Biochemist: One residue on this target stands out: an aspartate on a helix, in the middle of the site, facing the third loop of a nanobody. In the starting model, an arginine from that loop forms a salt bridge with it. The target is cytochrome b562 from an unclassified Marinomonas, and what we have may be one domain of it. The structures are computed models, and computation also decides whether a substitution strengthens binding, weakens it or leaves it alone; nothing here is measured.

Target sequence: MKRFFATCVCLISTTAFAQGSCEETNLYQYMEDLKTELKSFSFEVKKGDLAQAGTRIDLMKSLLSQSRDEEPFLFREKGLEGEELTLRQSQYQKGIDRLIGQFEKIESAIEKNDAAQVKALLSDVGKSRKKGHRAFNGDC

Starting nanobody: DVQLVESGGGLVQPGGSLRLSCAASESIPSRDLMAWYRQGPGEQRELVAVIIGPDPTFYADSVKGRFTISRDNAKNMVYLLMSNLRPEDTAVYYCNRRSNQPWGQGTQVTVSS

Predicted complex (target, then binder):
């Protein structure tokens, strides 16, 4: 079993990063943590426990803020450089900023105890996450 | 699972300071999230502060400017330095890696004249 060396499935020229899997990135970890929080958030909203759901918002926004500073693995995988890298990174960051803004709207709706608005905004978060995964995560 | 143990609580007068400690049973990856929460009498547990890697990334509005989260990865420790304490800071304080992890016993902070 050669998985323990993490280097060499070398279909690919190696670098200081070797092959590095997408699952080993900071971004992957932050998105998994976000997914876990979002599942609990969605369950609490479904139960009508907006107060409990609301306690998760700032943690999720923190994860997104850290994610903003990361480079998607797909960009390394595709070897993006120069202007293309800069453009794709900017598009990624705008997608993160949109998600942060959506959580700010959810937070406001929770403060107003508007469960219908929270559910609608949560659906928009789901759509935005799906779009972001298609655009920036590839097969990760 | 990493076990987390909170300590450093106590009785303190308004305006005083305390430093809470969170000891991890094993190394926490240096880039991982660590957070402090608190739960006052009859209240829901609330997020107080978050540190991701070396960066403090969140403080609750009620503690901003008075509390500082930090970490010492060599000692597997996370800290909450609390300054200018107020009676409303009275709570059991908990650390956790994520809100879906088991909670420790916490450490009681009581701010009272």
């Amino acid at each position: 079993m050669k998985r323990f060396f993490a280097t060499c499935v070398c279909l690919i020229s190696t670098t200081a990063f070797a092959q590095g899997s997408c699952e080993e990135t900071n971004l992957y970890q932050y998105m998994e943590d976000l997914k876990t929080e979002l599942k609990s958030f969605s369950f609490e909203v479904k139960k009508g426990d907006l107060a409990q759901a609301g306690t998760r918002i700032d943690l999720m926004k923190s994860l997104l803020s850290q994610s903003r500073d990361e480079e998607p693995f797909l960009f390394r995988e595709k070897g993006l450089e120069g202007e293309e890298l800069t453009l794709r990174q900017s598009q990624y960051q705008k997608g993160i900023d949109r998600l942060i803004g959506q959580f700010e709207k959810i937070e406001s709706a929770i403060e107003k105890n508007d469960a219908a608005q929270v559910k609608a905004l949560l659906s928009d978060v789901g759509k935005s996450r799906k779009k972001g995964h298609r655009a920036f995560n590839g097969d990760c | 699972d990493v076990q987390l143990v909170e300590s450093g609580g106590g009785l303190v007068q308004p305006g005083g300071s305390l430093r809470l400690s969170c000891a991890a049973s094993e190394s926490i990856p240096s880039r991982d999230l660590m957070a402090w929460y608190r739960q006052g009498p009859g209240e829901q547990r609330e997020l107080v502060a978050v540190i991701i890697g070396p960066d403090p990334t969140f403080y609750a509005d009620s503690v901003k400017g008075r509390f500082t989260i930090s970490r010492d990865n060599a000692k597997n420790m996370v800290y909450l330095l609390m300054s200018n304490l107020r009676p409303e800071d009275t709570a059991v304080y908990y650390c956790n890696r994520r809100s879906n992890q088991p909670w420790g016993q916490g450490t009681q902070v009581t701010v009272s004249s």

Residue numbers simply count along each chain. The aspartate is target Asp33, and the arginine is binder Arg98. The first round is Leu33 to Phe, in the binder's CDR1. How does it do?

Structural biologist: It ranks higher than the start and becomes the current lead. Leu33 sits against target Leu59 and Leu63. Phe33 keeps Leu59 and reaches Asp33 instead of Leu63. My inference is that the larger aromatic ring fills this greasy patch better. Elsewhere, binder Asp32 gains a hydrogen bond to target Gln29, while Ser99 loses its side-chain bond to Glu37.

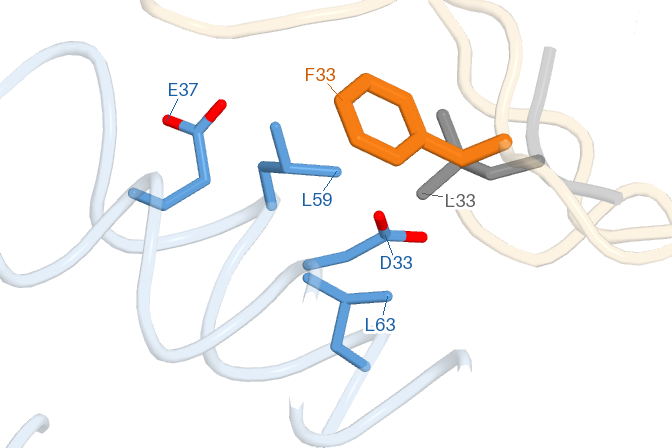
Leu33 to Phe, with the old side chain in gray, the new one in orange and target residues Asp33, Glu37, Leu59 and Leu63 in blue. Dashes in these pictures mark polar contacts in a single prediction; some don't hold up in repeat predictions, and the text doesn't count them.

Biochemist: Next is Asn100 to Lys, in CDR3.

Structural biologist: It ranks far lower, so the Phe33 design stays the lead. Asn100 only grazes target Thr36, and with Lys100 the model settles on no trustworthy pose, so there are no new contacts to read. A long, charged side chain may simply be hard to fit where a small polar one sits.

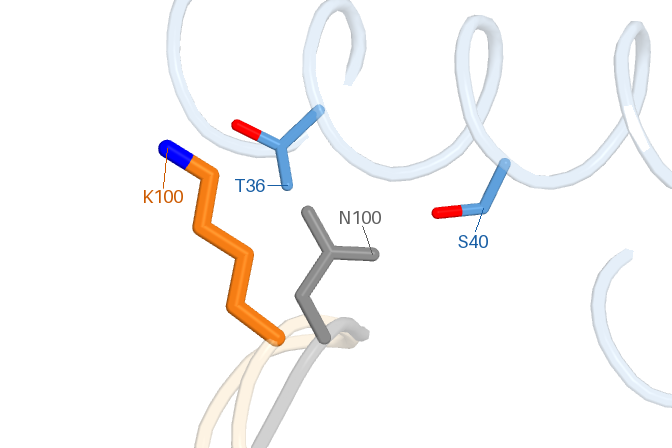
Asn100 to Lys, shown with target residues Thr36 and Ser40.

Biochemist: What about two arginines at once, Thr57 to Arg in CDR2 and Asn100 to Arg in CDR3?

Structural biologist: The pair drops far below the current lead and is not carried forward. Thr57 normally rests against target Gln66, and Asn100 skims Thr36; the double variant gives no reliable placement for either arginine. Bulk and charge at both positions may be too much, but the round can't say which substitution does the harm.

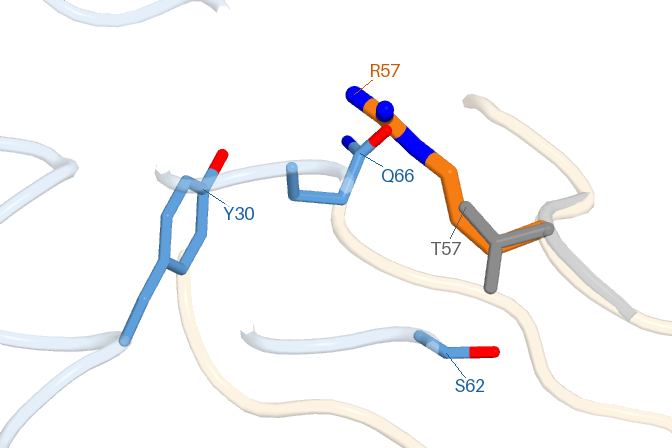
Thr57 to Arg, laid onto the earlier design's pose, with target residues Tyr30, Ser62 and Gln66.

Biochemist: Then Asn100 to Lys again, now joined by its neighbour, Gln101 to Lys.

Structural biologist: The modelled interaction gets much weaker, and the lead is unchanged. Gln101 has no steady contact with the target to begin with, and the pose with both lysines can't be trusted. Lys100 fares just as badly alone, so a second lysine at least brings no rescue; what it does by itself remains unknown.

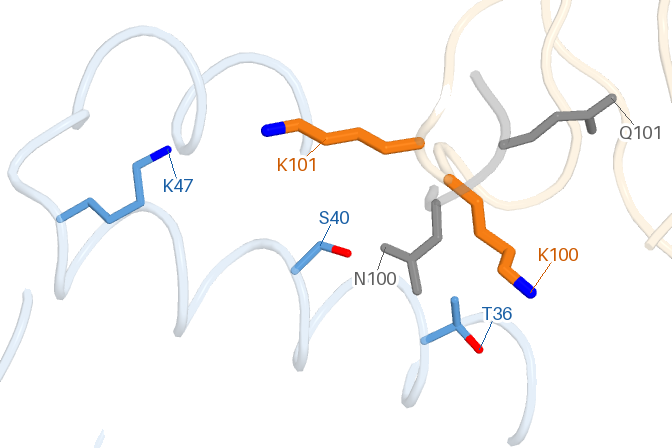
Asn100 to Lys and Gln101 to Lys, with target residues Thr36, Ser40 and Lys47.

Biochemist: Pro29 to Leu, back in CDR1?

Structural biologist: Far lower again, and the lead holds. Pro29 doesn't steadily touch the target, so lost contacts can't explain the result, and the Leu29 model has no dependable pose. Proline is unusually rigid, so perhaps it helps hold the loop in shape.

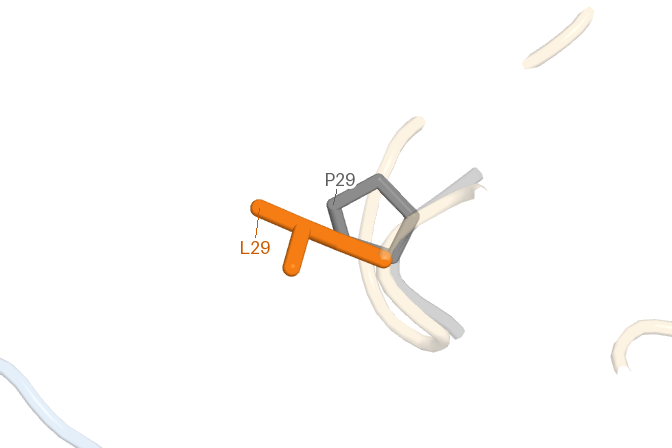
Pro29 to Leu, with no target residue close enough to be drawn.

Biochemist: Now the arginine we began with: Arg98 to Gly.

Structural biologist: This one ranks higher and becomes the current lead. In the Phe33 design, Arg98 merely brushes target Glu37, and Gly98 does no more. The gain appears next door, where Ser99 regains its side-chain hydrogen bond to Glu37. Against that, Asp32 loses its bond to Gln29, and framework Gln44 loses contact with Ala51. I'd infer that removing a bulky side chain gives Ser99 room to settle.

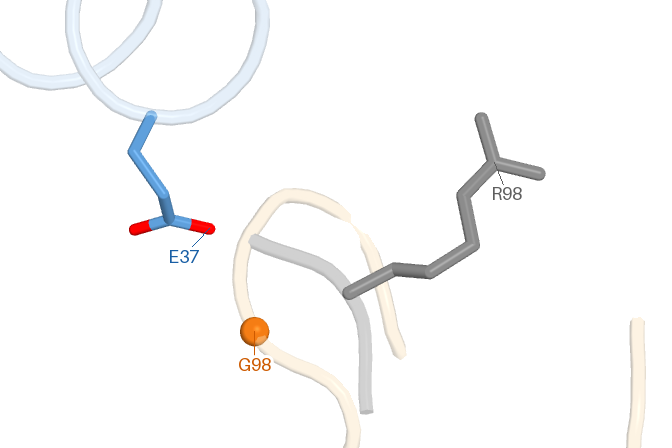
Arg98 to Gly, with target residue Glu37.

Biochemist: Ser99 to Asn, then?

Structural biologist: It falls far below the lead, which stays as it is. Ser99 hydrogen-bonds to Glu37 through both its backbone and its side chain, and its side chain also bonds to Ser40 and Arg56. Asn99 keeps no steady target contact, and binder Asp55 loses its hydrogen bond to Gln66. Asparagine is polar too, so size is the likelier problem.

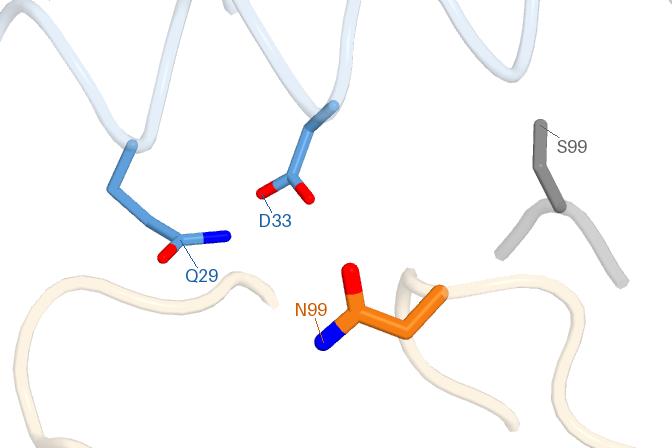
Ser99 to Asn, with the old binder laid onto the new pose and target residues Gln29 and Asp33.

Biochemist: Phe33 to Tyr adds just one hydroxyl to the residue from the first round.

Structural biologist: Even so, it ranks far lower, and Phe33 remains. Tyr33 keeps the contacts with Asp33 and Leu59 and even adds a hydrogen bond to Glu37. The contacts don't explain the drop. An extra hydrogen bond in a model is no guarantee of a better prediction.

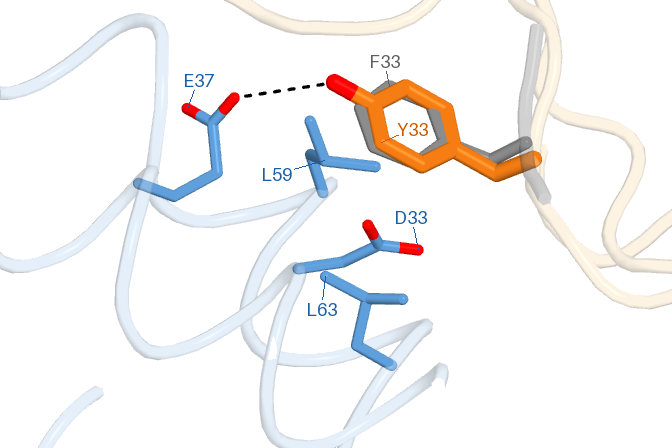
Phe33 to Tyr, with target residues Asp33, Glu37, Leu59 and Leu63.

Biochemist: Thr57 to His, on its own this time?

Structural biologist: The modelled interaction becomes far weaker, and the lead stands. Thr57 lies against Gln66; His57 yields no pose worth trusting. This single substitution shows that position 57 is sensitive by itself, and a larger side chain may not fit there.

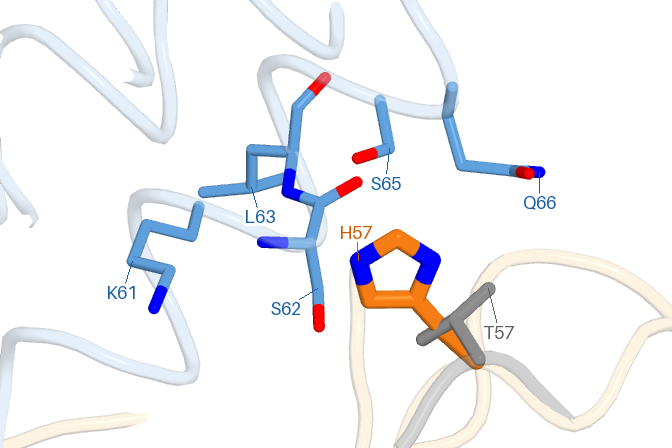
Thr57 to His, laid onto the earlier design's pose, with target residues Lys61, Ser62, Leu63, Ser65 and Gln66.

Biochemist: Ser99 again, now to Asp.

Structural biologist: Far lower, with no change of lead. The serine's hydrogen bonds to Glu37, Ser40 and Arg56 are the ones at stake, and the Asp99 model offers no reliable replacement. Like asparagine, aspartate is larger than serine, and it also puts a negative charge beside Glu37, which probably doesn't help.

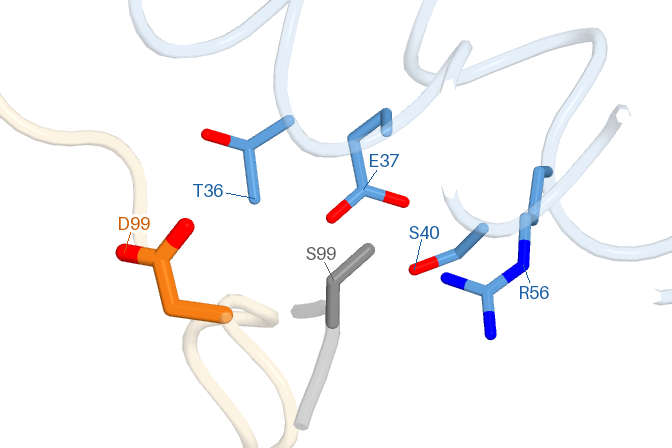
Ser99 to Asp, laid onto the earlier design's pose, with target residues Thr36, Glu37, Ser40 and Arg56.

Biochemist: Asp55 to Leu, in CDR2?

Structural biologist: It ranks far below the current lead and is dropped. Asp55 hydrogen-bonds to Gln66, whereas Leu55 lies against Asn26, Gln29 and Tyr30. Arg31 of the binder loses its contacts with Asn26 and Gln29. New contacts by Pro56 and Phe58 don't make up for this. A greasy side chain among mostly polar neighbours seems a poor match.

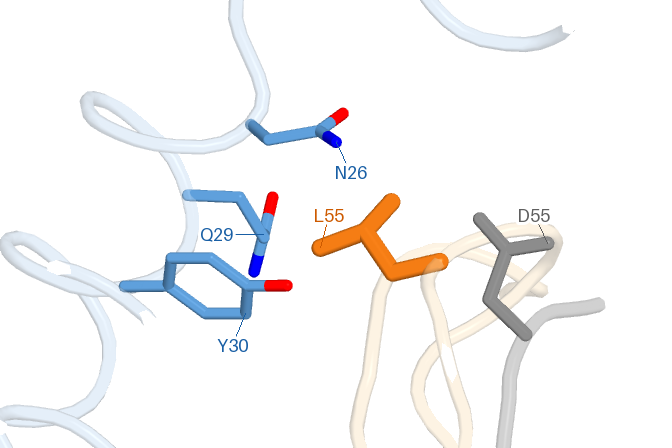
Asp55 to Leu, with the old binder laid onto the new pose and target residues Asn26, Gln29 and Tyr30.

Biochemist: And Gly98 to Ile?

Structural biologist: Much weaker in the prediction, so Gly98 stays. The glycine just brushes Glu37, and the isoleucine just brushes Thr36, so the bulk buys no real contact. Glycine also ranks above arginine here, which suggests that the position favors having no side chain.

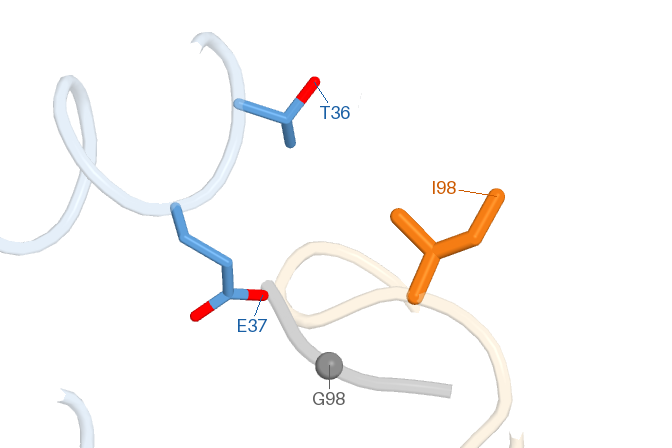
Gly98 to Ile, with target residues Thr36 and Glu37.

Biochemist: Another pair: Pro29 to Leu with Thr57 to Ile.

Structural biologist: Together they rank far lower, and the lead is kept. Leu29, like Pro29, has no steady target contact, and Ile57 still rests against Gln66. The losses are nearby: Ile52 leaves Ser62 and Leu63, and Asp55 loses its bond to Gln66. The extra bulk at 57 may disturb its neighbours, but the two effects can't be separated here.

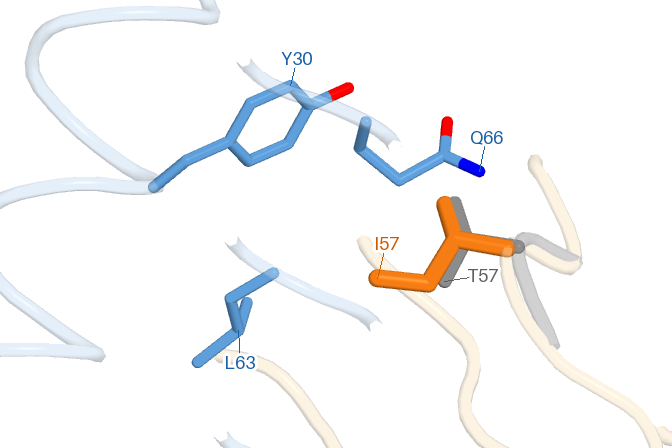
Thr57 to Ile, with the old binder laid onto the new pose and target residues Tyr30, Leu63 and Gln66.

Biochemist: Phe58 to Val, also in CDR2?

Structural biologist: It ranks lower, though the drop is less severe than in many other rounds, and the lead is unchanged. Both side chains lie against target Asp58. With valine, however, framework Leu47 loses Asp58 and Leu59, while Asp32 gains contact with Gln29. The smaller, non-aromatic side chain probably gives its surroundings less support.

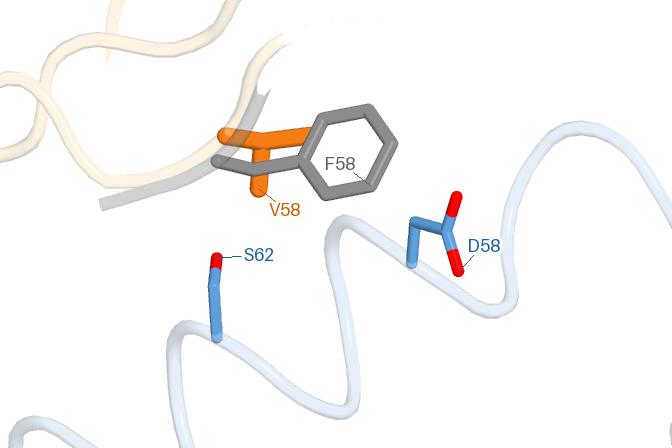
Phe58 to Val, with target residues Asp58 and Ser62.

Biochemist: Now Asp32 to Tyr in CDR1, together with Asp55 to Thr in CDR2.

Structural biologist: The pair ranks higher and becomes the current lead. Asp32 sits near target Asp33, negative beside negative; Tyr32 lies against Gln29 instead. Thr55 gives up the bond to Gln66 and touches nothing steadily. Meanwhile Arg97 forms a salt bridge with Asp33, and Asn100 hydrogen-bonds to it. Removing the like charge plausibly helps, but neither substitution is tested alone, so the credit stays shared.

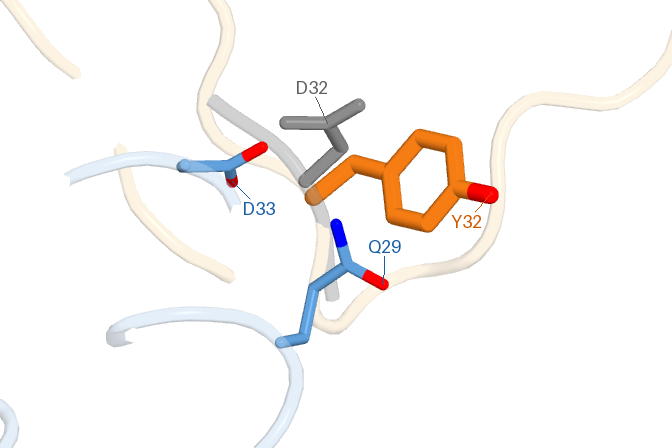
Asp32 to Tyr, with target residues Gln29 and Asp33.

Biochemist: So which design comes out on top?

Structural biologist: This last one, which carries Tyr32, Phe33, Thr55 and Gly98. It ranks far above the start, and its modelled interface is confident, though whether it really binds is unknown.

Final nanobody: DVQLVESGGGLVQPGGSLRLSCAASESIPSRYFMAWYRQGPGEQRELVAVIIGPTPTFYADSVKGRFTISRDNAKNMVYLLMSNLRPEDTAVYYCNRGSNQPWGQGTQVTVSS

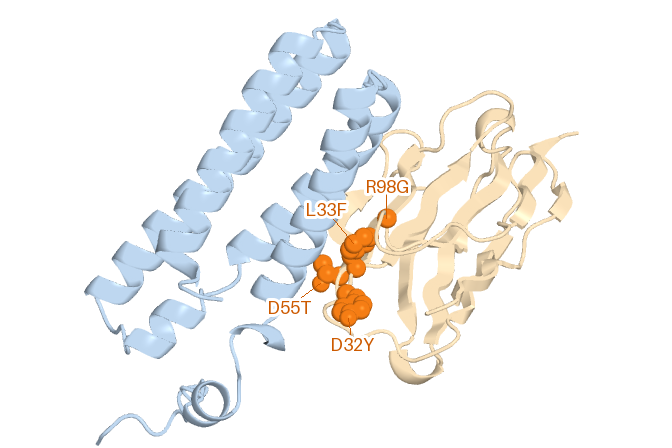
The whole final complex, with the target in pale blue, the binder in pale orange and the side chains that differ from the start as orange spheres.

Biochemist: What does this target want from a binder, then?

Structural biologist: The predictions favor a greasy core against Leu59 and Leu63, made by Phe33, Leu47, Val50 and Ile52. At 33, phenylalanine ranks above both leucine and tyrosine; the other three are never varied. Phe58 beats valine beside Asp58.

Around that core, small residues do precise work. Ser99 should stay serine for its bonds to Glu37, Ser40 and Arg56, with Gly98 leaving it space. Thr57 is best kept: histidine fails alone, and arginine and isoleucine fail in pairs. Asn100 is better than lysine, and arginine also fails there, though only in a pair.

Asp33 wants a positive partner, which Arg97 supplies in the final model, and a binder aspartate nearby looks unhelpful. That last point, like threonine at 55, rests on a paired round. Leucine at 55 is best avoided, and so is replacing Pro29, even though it touches nothing.